The starting design is a 125-residue nanobody against the energy transducer TonB from Nitrospira. Its CDR3 runs along a TonB strand and reaches a neighbouring helix, while CDR1 and CDR2 rest against the sheet. All structures and outcomes described here are computed, not measured.

Target sequence: MTRKPDYGWLSGVLLPRIEALKQYPMDARLKHAEGRVVVRIVIQEDGQILSATIAKSSGHDILDQAALETIRKASPIMLTQPLEKSQITIQVPLSYQLGR

Starting nanobody: QVQLVETGGGLVQTGGSLRLSCKASGRTSSIVATGWFRQAPGKERDFVAKIITYNDSTTYADSVKGRFTISRDNASNMVYLLMNNLKPEDTAVYYCAASLLDIEGDTSESLYEYWGQGTQVTVSS

This is the structural model for those sequences.
Amino acid sequence: MTRKPDYGWLSGVLLPRIEALKQYPMDARLKHAEGRVVVRIVIQEDGQILSATIAKSSGHDILDQAALETIRKASPIMLTQPLEKSQITIQVPLSYQLGR
Amino acid sequence: QVQLVETGGGLVQTGGSLRLSCKASGRTSSIVATGWFRQAPGKERDFVAKIITYNDSTTYADSVKGRFTISRDNASNMVYLLMNNLKPEDTAVYYCAASLLDIEGDTSESLYEYWGQGTQVTVSS
């Protein structure tokens, strides 16, 4: 009987860690740059992030690079359950908004 | 939070067509994927289709491939499921669901945090 992976737990581990590490760049804040970056990351079974690439740019190079730096700092991810695969690929959003 | 509302269900004859709509409201900019699932009486809820909001990439269950088309309109926060050549086995409650991240190759409902109330589709012979 083949096991089917269930990744419902992963958003609760990954998204809060990314949000906690996210920092709004001062240069972007001064220029009022806002946007959403989607990063494609590859995570292996020990929680290491093997690669991170921009899947969708915010339109601001400063924010895109800040998103990639945030993802680098998030490695390794503390996996609370097995991946059941050697690696998985995840599309993760990072939002940069200054409020009004 | 995100709220999802499905519309467009109904009764249709075998071979007919329907288009389901899913309106998203609330913090919709946080959504990375929108999917359709369906549940026939006495069965588990099954994946039908999904669309990735930033590049419109789509994935379909084998049972609907070639007959169903998922699409979206970013300006209106709408996601559609066009169902052609309907069969009695397509009879089910159809649910729209939204996820804040996507895992490539995954079609399980467990990633989807937000769900609509469902809309009934009945296909008569």
């Amino acid at each position: 009987m083949t096991r089917k992976p269930d990744y419902g737990w992963l958003s609760g581990v990954l998204l809060p860690r990314i949000e906690a590490l996210k920092q709004y760049p001062m240069d972007a804040r001064l220029k009022h740059a806002e946007g959403r970056v989607v990063v494609r990351i590859v995570i292996q079974e020990d929680g290491q992030i093997l690669s991170a690439t921009i899947a969708k740019s915010s339109g601001h190079d400063i924010l895109d690079q800040a998103a990639l730096e945030t993802i680098r700092k998030a490695s390794p991810i503390m996996l609370t359950q097995p991946l059941e695969k050697s690696q998985i690929t995840i599309q993760v959003p990072l939002s940069y908004q200054l409020g009004r | 939070q995100v709220q999802l509302v499905e519309t467009g269900g109904g009764l249709v004859q075998t071979g007919g067509s329907l288009r389901l709509s899913c309106k998203a409201s609330g913090r919709t900019s946080s959504i990375v994927a929108t999917g359709w699932f369906r549940q026939a009486p006495g069965k588990e809820r099954d994946f039908v289709a999904k669309i990735i909001t930033y590049n419109d990439s789509t994935t379909y269950a084998d049972s609907v491939k070639g007959r169903f088309t998922i699409s979206r309109d970013n300006a209106s926060n709408m996601v559609y499921l066009l169902m052609n050549n309907l069969k009695p086995e397509d009879t089910a409650v159809y649910y729209c669901a939204a996820s804040l991240l996507d895992i490539e190759g995954d079609t399980s409902e467990s990633l989807y945090e937000y769900w609509g109330q469902g809309t009934q589709v009945t296909v008569s012979s």

Numbering is sequential along each chain. Nanobody Asp102 and Glu104 pair backbone to backbone with TonB Gln91 and Thr89. Alongside, nanobody Leu100, Leu101 and Ile103 cover a hydrophobic patch that includes TonB Tyr7, Leu15, Ile88 and Ile90. All mutations are in the nanobody, and each step is compared with the parent sequence, the best design so far.

## Step 1: Y54S, L111S

Tyr54 in CDR2 lies against TonB Val38, Ala55, Lys56 and Gln91, hydrogen-bonding to the last, while Leu111 in CDR3 rests on TonB Tyr7. Changing both to serine is predicted to stabilize the complex, and this becomes the parent sequence. Ser54 keeps the hydrogen bond and the contacts with TonB Val38 and Ala55, whereas Ser111 only grazes the target. A small polar residue may suffice at 54, though either mutation could explain the gain.

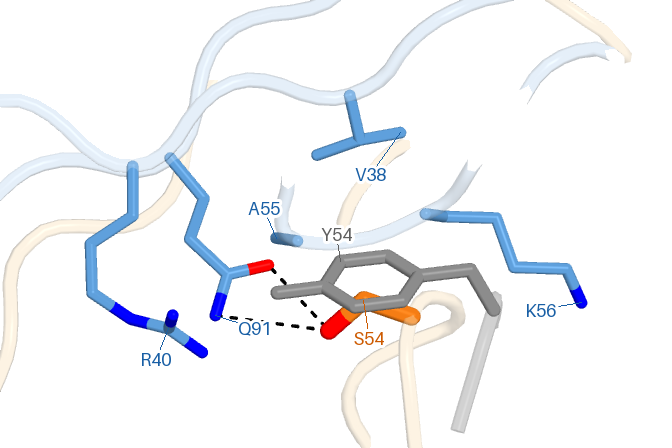
Y54S beside TonB Val38, Ala55, Lys56 and Gln91, with the old side chain gray, the new one orange and target residues blue. The close-ups each come from a single predicted structure, whose polar contacts are dashed; the text follows the consensus of the predictions, so the two can differ.

## Step 2: S54W, S110Y

Ser54 hydrogen-bonds to TonB Gln91, and Ser110 in CDR3 to TonB Asp6. With aromatics at both, the complex is predicted to be destabilized. The rings make packing contacts, but both serine hydrogen bonds disappear, which may outweigh the added surface.

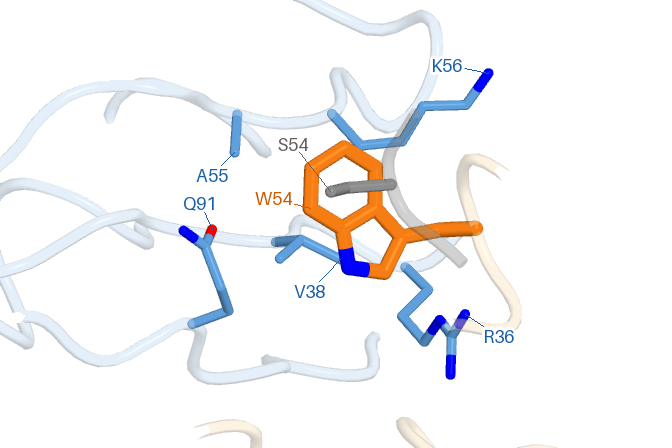
S54W beside TonB Val38, Ala55, Lys56 and Gln91.

## Step 3: I52G

Ile52 in CDR2 only brushes TonB Gln91. Removing its side chain leaves predicted stability about the same, and the parent sequence stays. Gly52 has no lasting target contact, suggesting that this position contributes little to the interface.

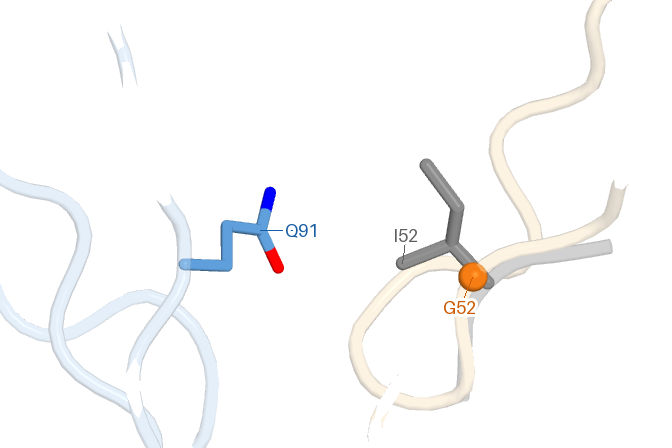
I52G near TonB Gln91.

## Step 4: D106G, S111T, E113G

In CDR3, Asp106 and Ser111 skim TonB's N-terminal loop, and Glu113 hydrogen-bonds to TonB Ser11. Together the mutations are predicted to destabilize the complex greatly. Thr111 gains contact with TonB Tyr7, but neither glycine engages the target, and nanobody Leu100 leaves TonB Leu15. The lost hydrogen bond and a floppier CDR3 are plausible causes.

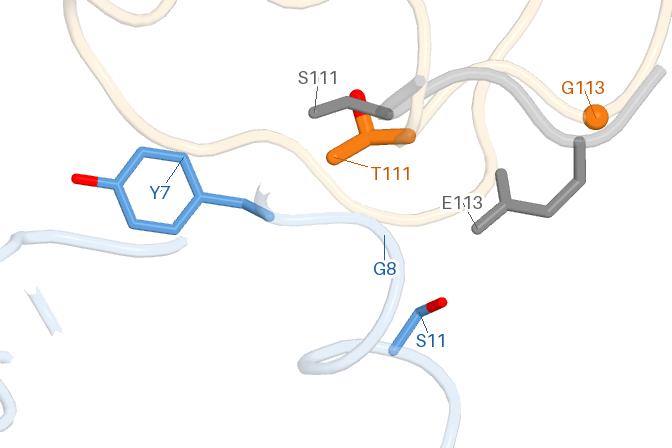
S111T and E113G with TonB Tyr7, Gly8 and Ser11.

## Step 5: S108H

Ser108 in CDR3 has no consistent partner on TonB. Histidine here is predicted to stabilize the complex and joins the parent sequence. His108 reaches TonB Lys4 and Asp6, and nanobody Asp106 settles against TonB Tyr7. The larger polar side chain probably spans a gap to this charged loop that serine cannot.

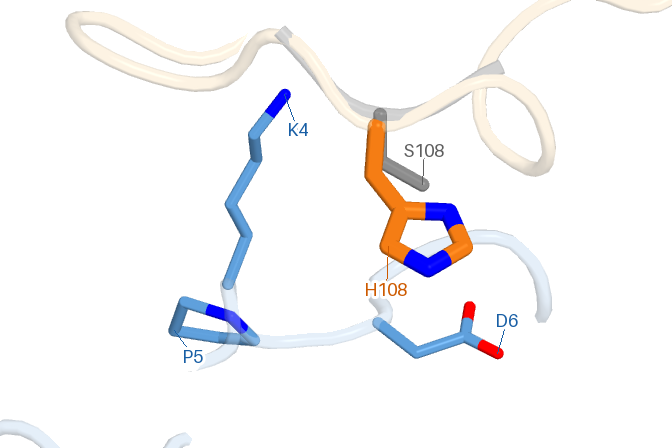
S108H beside TonB Lys4, Pro5 and Asp6.

## Step 6: S54D, L100F

Ser54 sits on TonB Val38 and Ala55, and Leu100 on TonB Leu15. Strong destabilization is predicted for this pair. Asp54 forms a salt bridge with TonB Arg36 but gives up the hydrogen bond to TonB Gln91, and Phe100 makes only glancing contact. The new charge pair apparently cannot repay those losses.

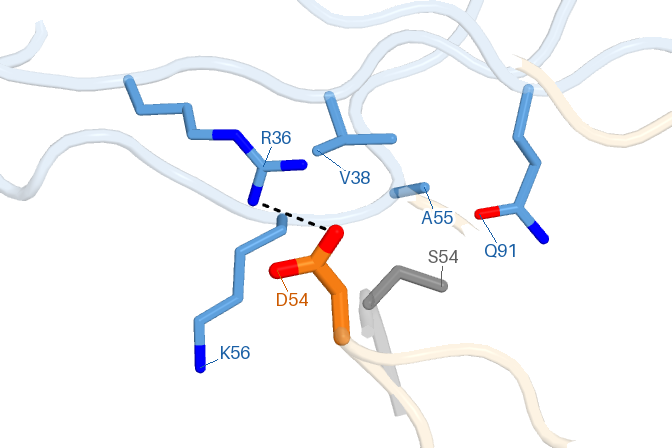
S54D among TonB Arg36, Val38, Lys56 and Gln91.

## Step 7: S29L, S54G

Ser29 in CDR1 hydrogen-bonds through its backbone to TonB Arg36, while Ser54 touches TonB Val38, Ala55 and Gln91. These mutations are predicted to destabilize the complex severely. Leu29 preserves the backbone bond, but Gly54 loses all three contacts. That points toward position 54, although a cost from leucine cannot be excluded.

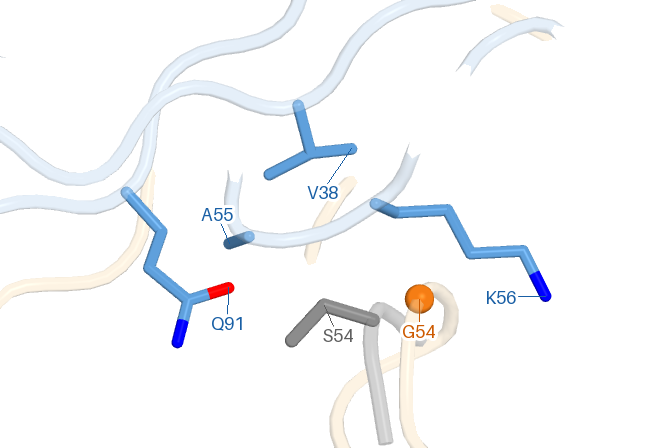
S54G beside TonB Val38, Ala55, Lys56 and Gln91.

## Step 8: S54D, I103S

Ser54 bonds to TonB Gln91, and Ile103 nestles among TonB Tyr7, Leu10, Ile88 and Ile90. The prediction is a large destabilization. No reliable pose emerges, so new contacts cannot be assigned. Serine is probably a poor match for the hydrophobic patch, and Asp54 may add to the cost.

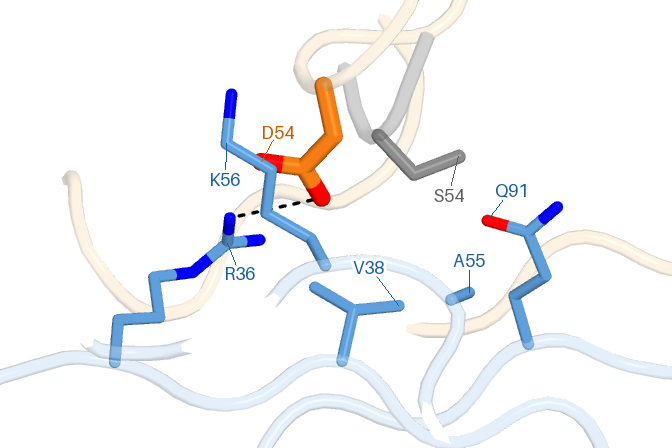
S54D with TonB Arg36, Val38, Ala55 and Gln91.

## Step 9: L101D, I103V

Leu101 bridges TonB's helix, at Ser11 and Leu15, and its strand, at Ile90 and Val92. Nanobody Ile103 fills the adjoining patch. Mutating both is predicted to destabilize the complex sharply, and the binding geometry becomes uncertain. Burying a carboxylate among nonpolar side chains seems the likelier problem, since valine removes only one carbon.

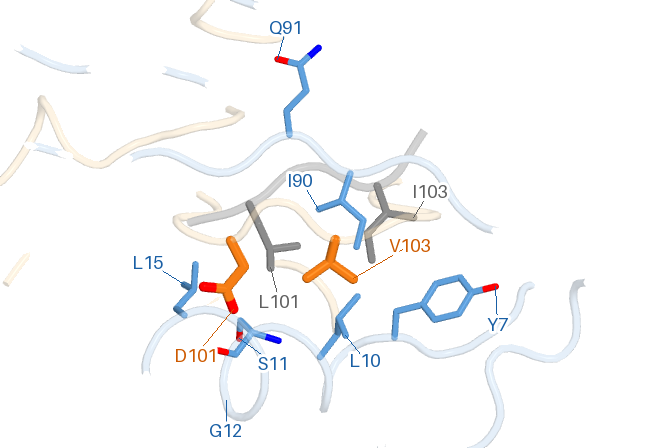
L101D and I103V laid onto the parent sequence's pose, near TonB Tyr7, Leu10, Leu15 and Ile90.

## Step 10: T53A, L101V, S110K

Thr53 in CDR2 hydrogen-bonds to TonB Arg36, Leu101 lies between the target's helix and strand, and Ser110 bonds to TonB Asp6. This trio is predicted to destabilize the complex. Val101 keeps leucine's partners and Lys110 forms a salt bridge with TonB Asp6, but Ala53 loses its hydrogen bond. That loss, or looser packing by valine, could be responsible.

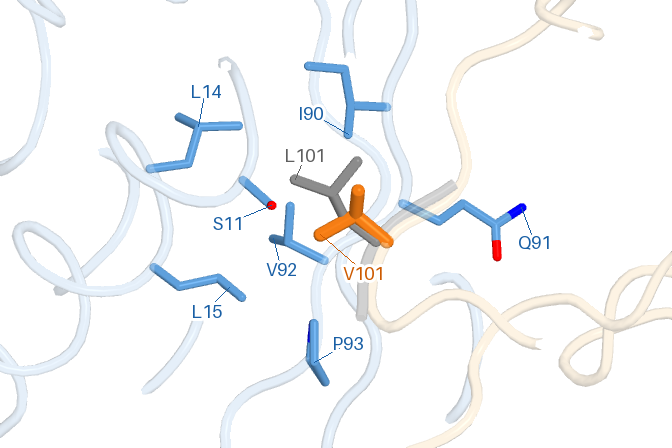
L101V among TonB Ser11, Leu15, Ile90 and Val92.

## Step 11: S54Q, S111I

Ser54 contacts TonB Val38, Ala55 and Gln91, while Ser111 hardly reaches TonB Tyr7 and Gly8. Enlarging both is predicted to destabilize the complex greatly. Ile111 meets TonB Tyr7, and Gln54 keeps the hydrogen bond but trades TonB Val38 for Lys56. Nanobody Val32 and Leu101 each lose a contact, so the extra bulk may unsettle the fit.

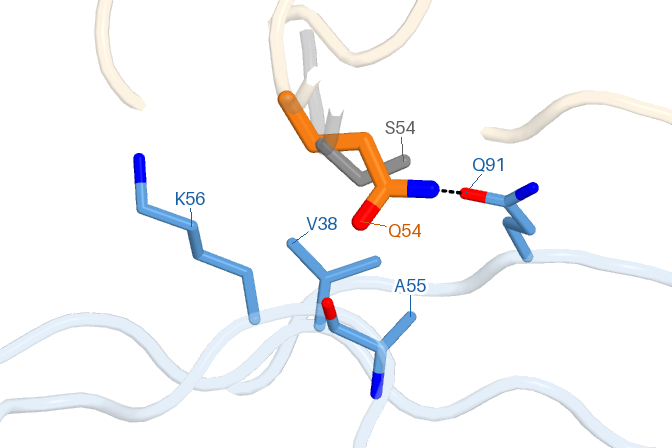
S54Q beside TonB Val38, Ala55, Lys56 and Gln91.

## Step 12: D102H, T107E, S110R

In CDR3, Asp102 pairs with the backbone of TonB Gln91, while Thr107 and Ser110 hydrogen-bond to TonB Lys4 and Asp6, respectively. A much less stable complex is predicted. His102 retains the pairing, and Arg110 gains loop contacts and a salt bridge to TonB Glu84. However, both original hydrogen bonds to the loop vanish, and nanobody His108 leaves TonB Asp6. The longer side chains perhaps disrupt a close polar fit.

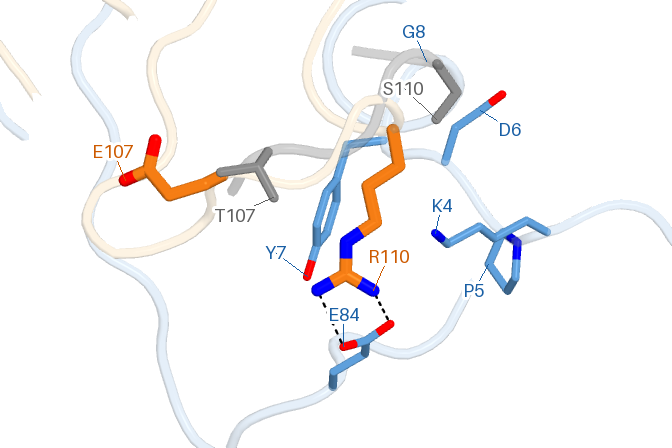
S110R and T107E with TonB Lys4, Asp6, Tyr7 and Glu84.

## Step 13: S29G, I103V, E104I

Ser29 and Glu104 use their backbones to hold TonB Arg36 and Thr89, and Ile103 occupies the hydrophobic patch. The combination is predicted to destabilize the complex. Both backbone bonds survive, but Val103 no longer reaches TonB Leu10 or Ile90. Reduced packing may matter in this setting, as may glycine's flexibility or the lost charge.

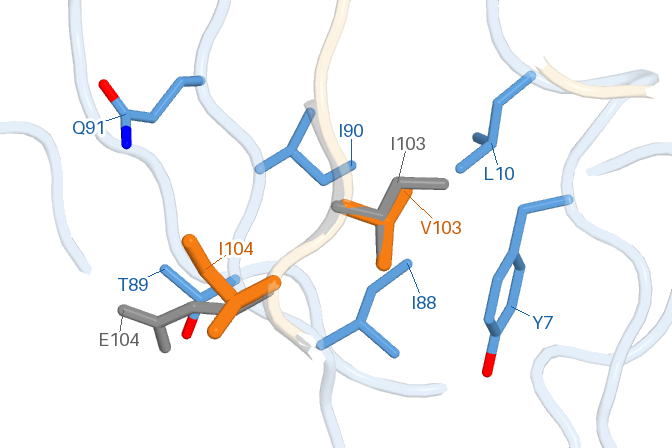
I103V and E104I near TonB Tyr7, Leu10, Ile88, Thr89 and Ile90.

## Step 14: S29H, S110V

Ser29 bonds to TonB Arg36, and Ser110 to TonB Asp6. Replacing them is predicted to destabilize the complex strongly. His29 keeps the backbone bond, while Val110 touches TonB Asp6 and Gly8 without hydrogen bonding. The missing hydroxyl is a suspect, though the contacts hardly explain so large an effect.

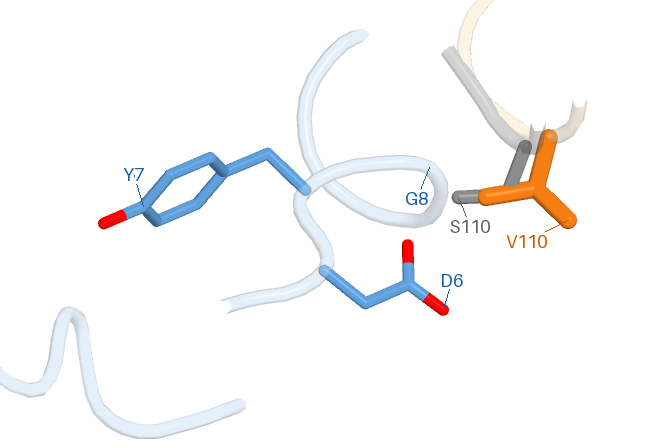
S110V beside TonB Asp6, Tyr7 and Gly8.

## Step 15: E113Q

Glu113 hydrogen-bonds to Ser11 on the TonB helix. Predicted stability is essentially unchanged with glutamine, so the parent sequence is retained. Gln113 makes the same bond, suggesting that the charge is dispensable.

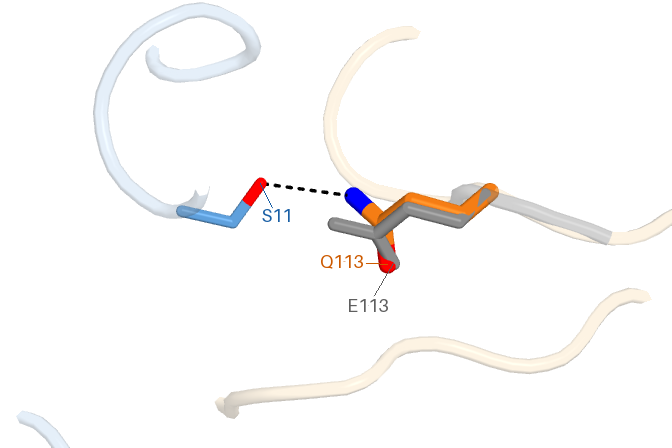
E113Q beside TonB Ser11.

## Step 16: V32A, L101I, I103V

Val32 in CDR1 touches TonB Gln91 and Pro93, while Leu101 and Ile103 share the hydrophobic patch. These mutations are predicted to stabilize the complex, and all are kept. Ala32 still meets TonB Pro93, and Val103 holds only TonB Tyr7 and Ile88. Ile101 keeps leucine's partners and adds TonB Leu10, and nanobody Glu104 gains a hydrogen bond to TonB Thr89. Ile101 may compensate for the smaller Val103, which fares worse in other combinations, but no single mutation can take the credit.

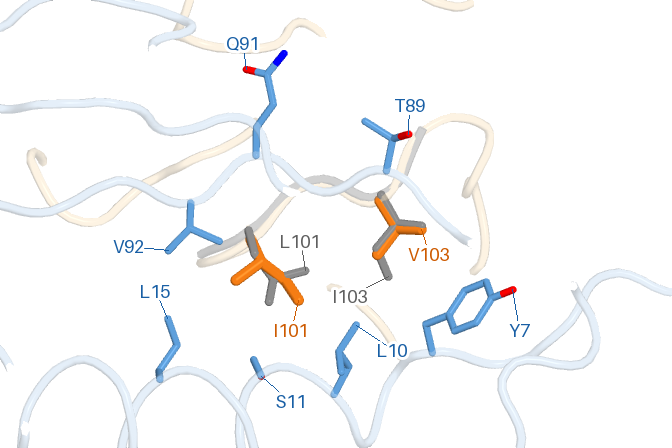
L101I and I103V among TonB Tyr7, Leu10, Leu15 and Val92.

## What TonB wants from a binder

The best design comes from step 16 and carries V32A, Y54S, L101I, I103V, S108H and L111S. Its complex is predicted to be far more stable than the starting one, with a confidently modelled interface.

Final nanobody: QVQLVETGGGLVQTGGSLRLSCKASGRTSSIAATGWFRQAPGKERDFVAKIITSNDSTTYADSVKGRFTISRDNASNMVYLLMNNLKPEDTAVYYCAASLIDVEGDTHESSYEYWGQGTQVTVSS

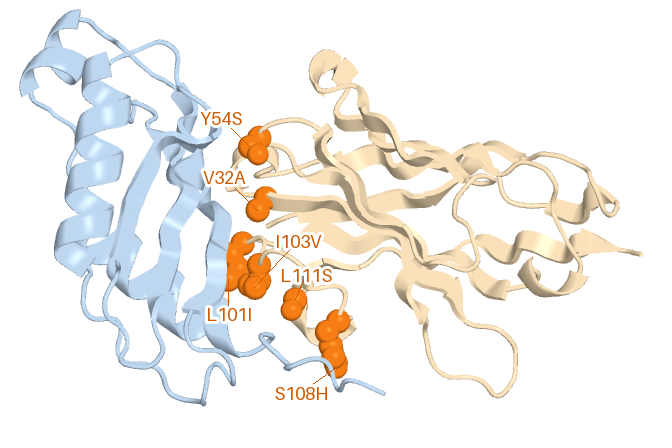
The final complex, with TonB pale blue, the nanobody pale orange and side chains that differ from the start as orange spheres.

The predictions favor a CDR3 that pairs its backbone at 102 and 104 with TonB's strand and sets aliphatic side chains at 100, 101 and 103 against the hydrophobic patch. Around this core they favor hydrogen bonds from nanobody Thr53, Ser54, Thr107 and Ser110 to TonB Arg36, Gln91, Lys4 and Asp6, respectively, with glutamate or glutamine at 113 for TonB Ser11. Histidine at 108 is the only gain isolated by a single mutation, although its contacts are not evident in the final model.

The predictions disfavor variants with polar residues at 101 or 103, phenylalanine at 100, added glycines in CDR3, or replacements for serine at 54 or 110, though each of these lessons rests on combined mutations. New salt bridges do not rescue the modelled designs that give up existing hydrogen bonds.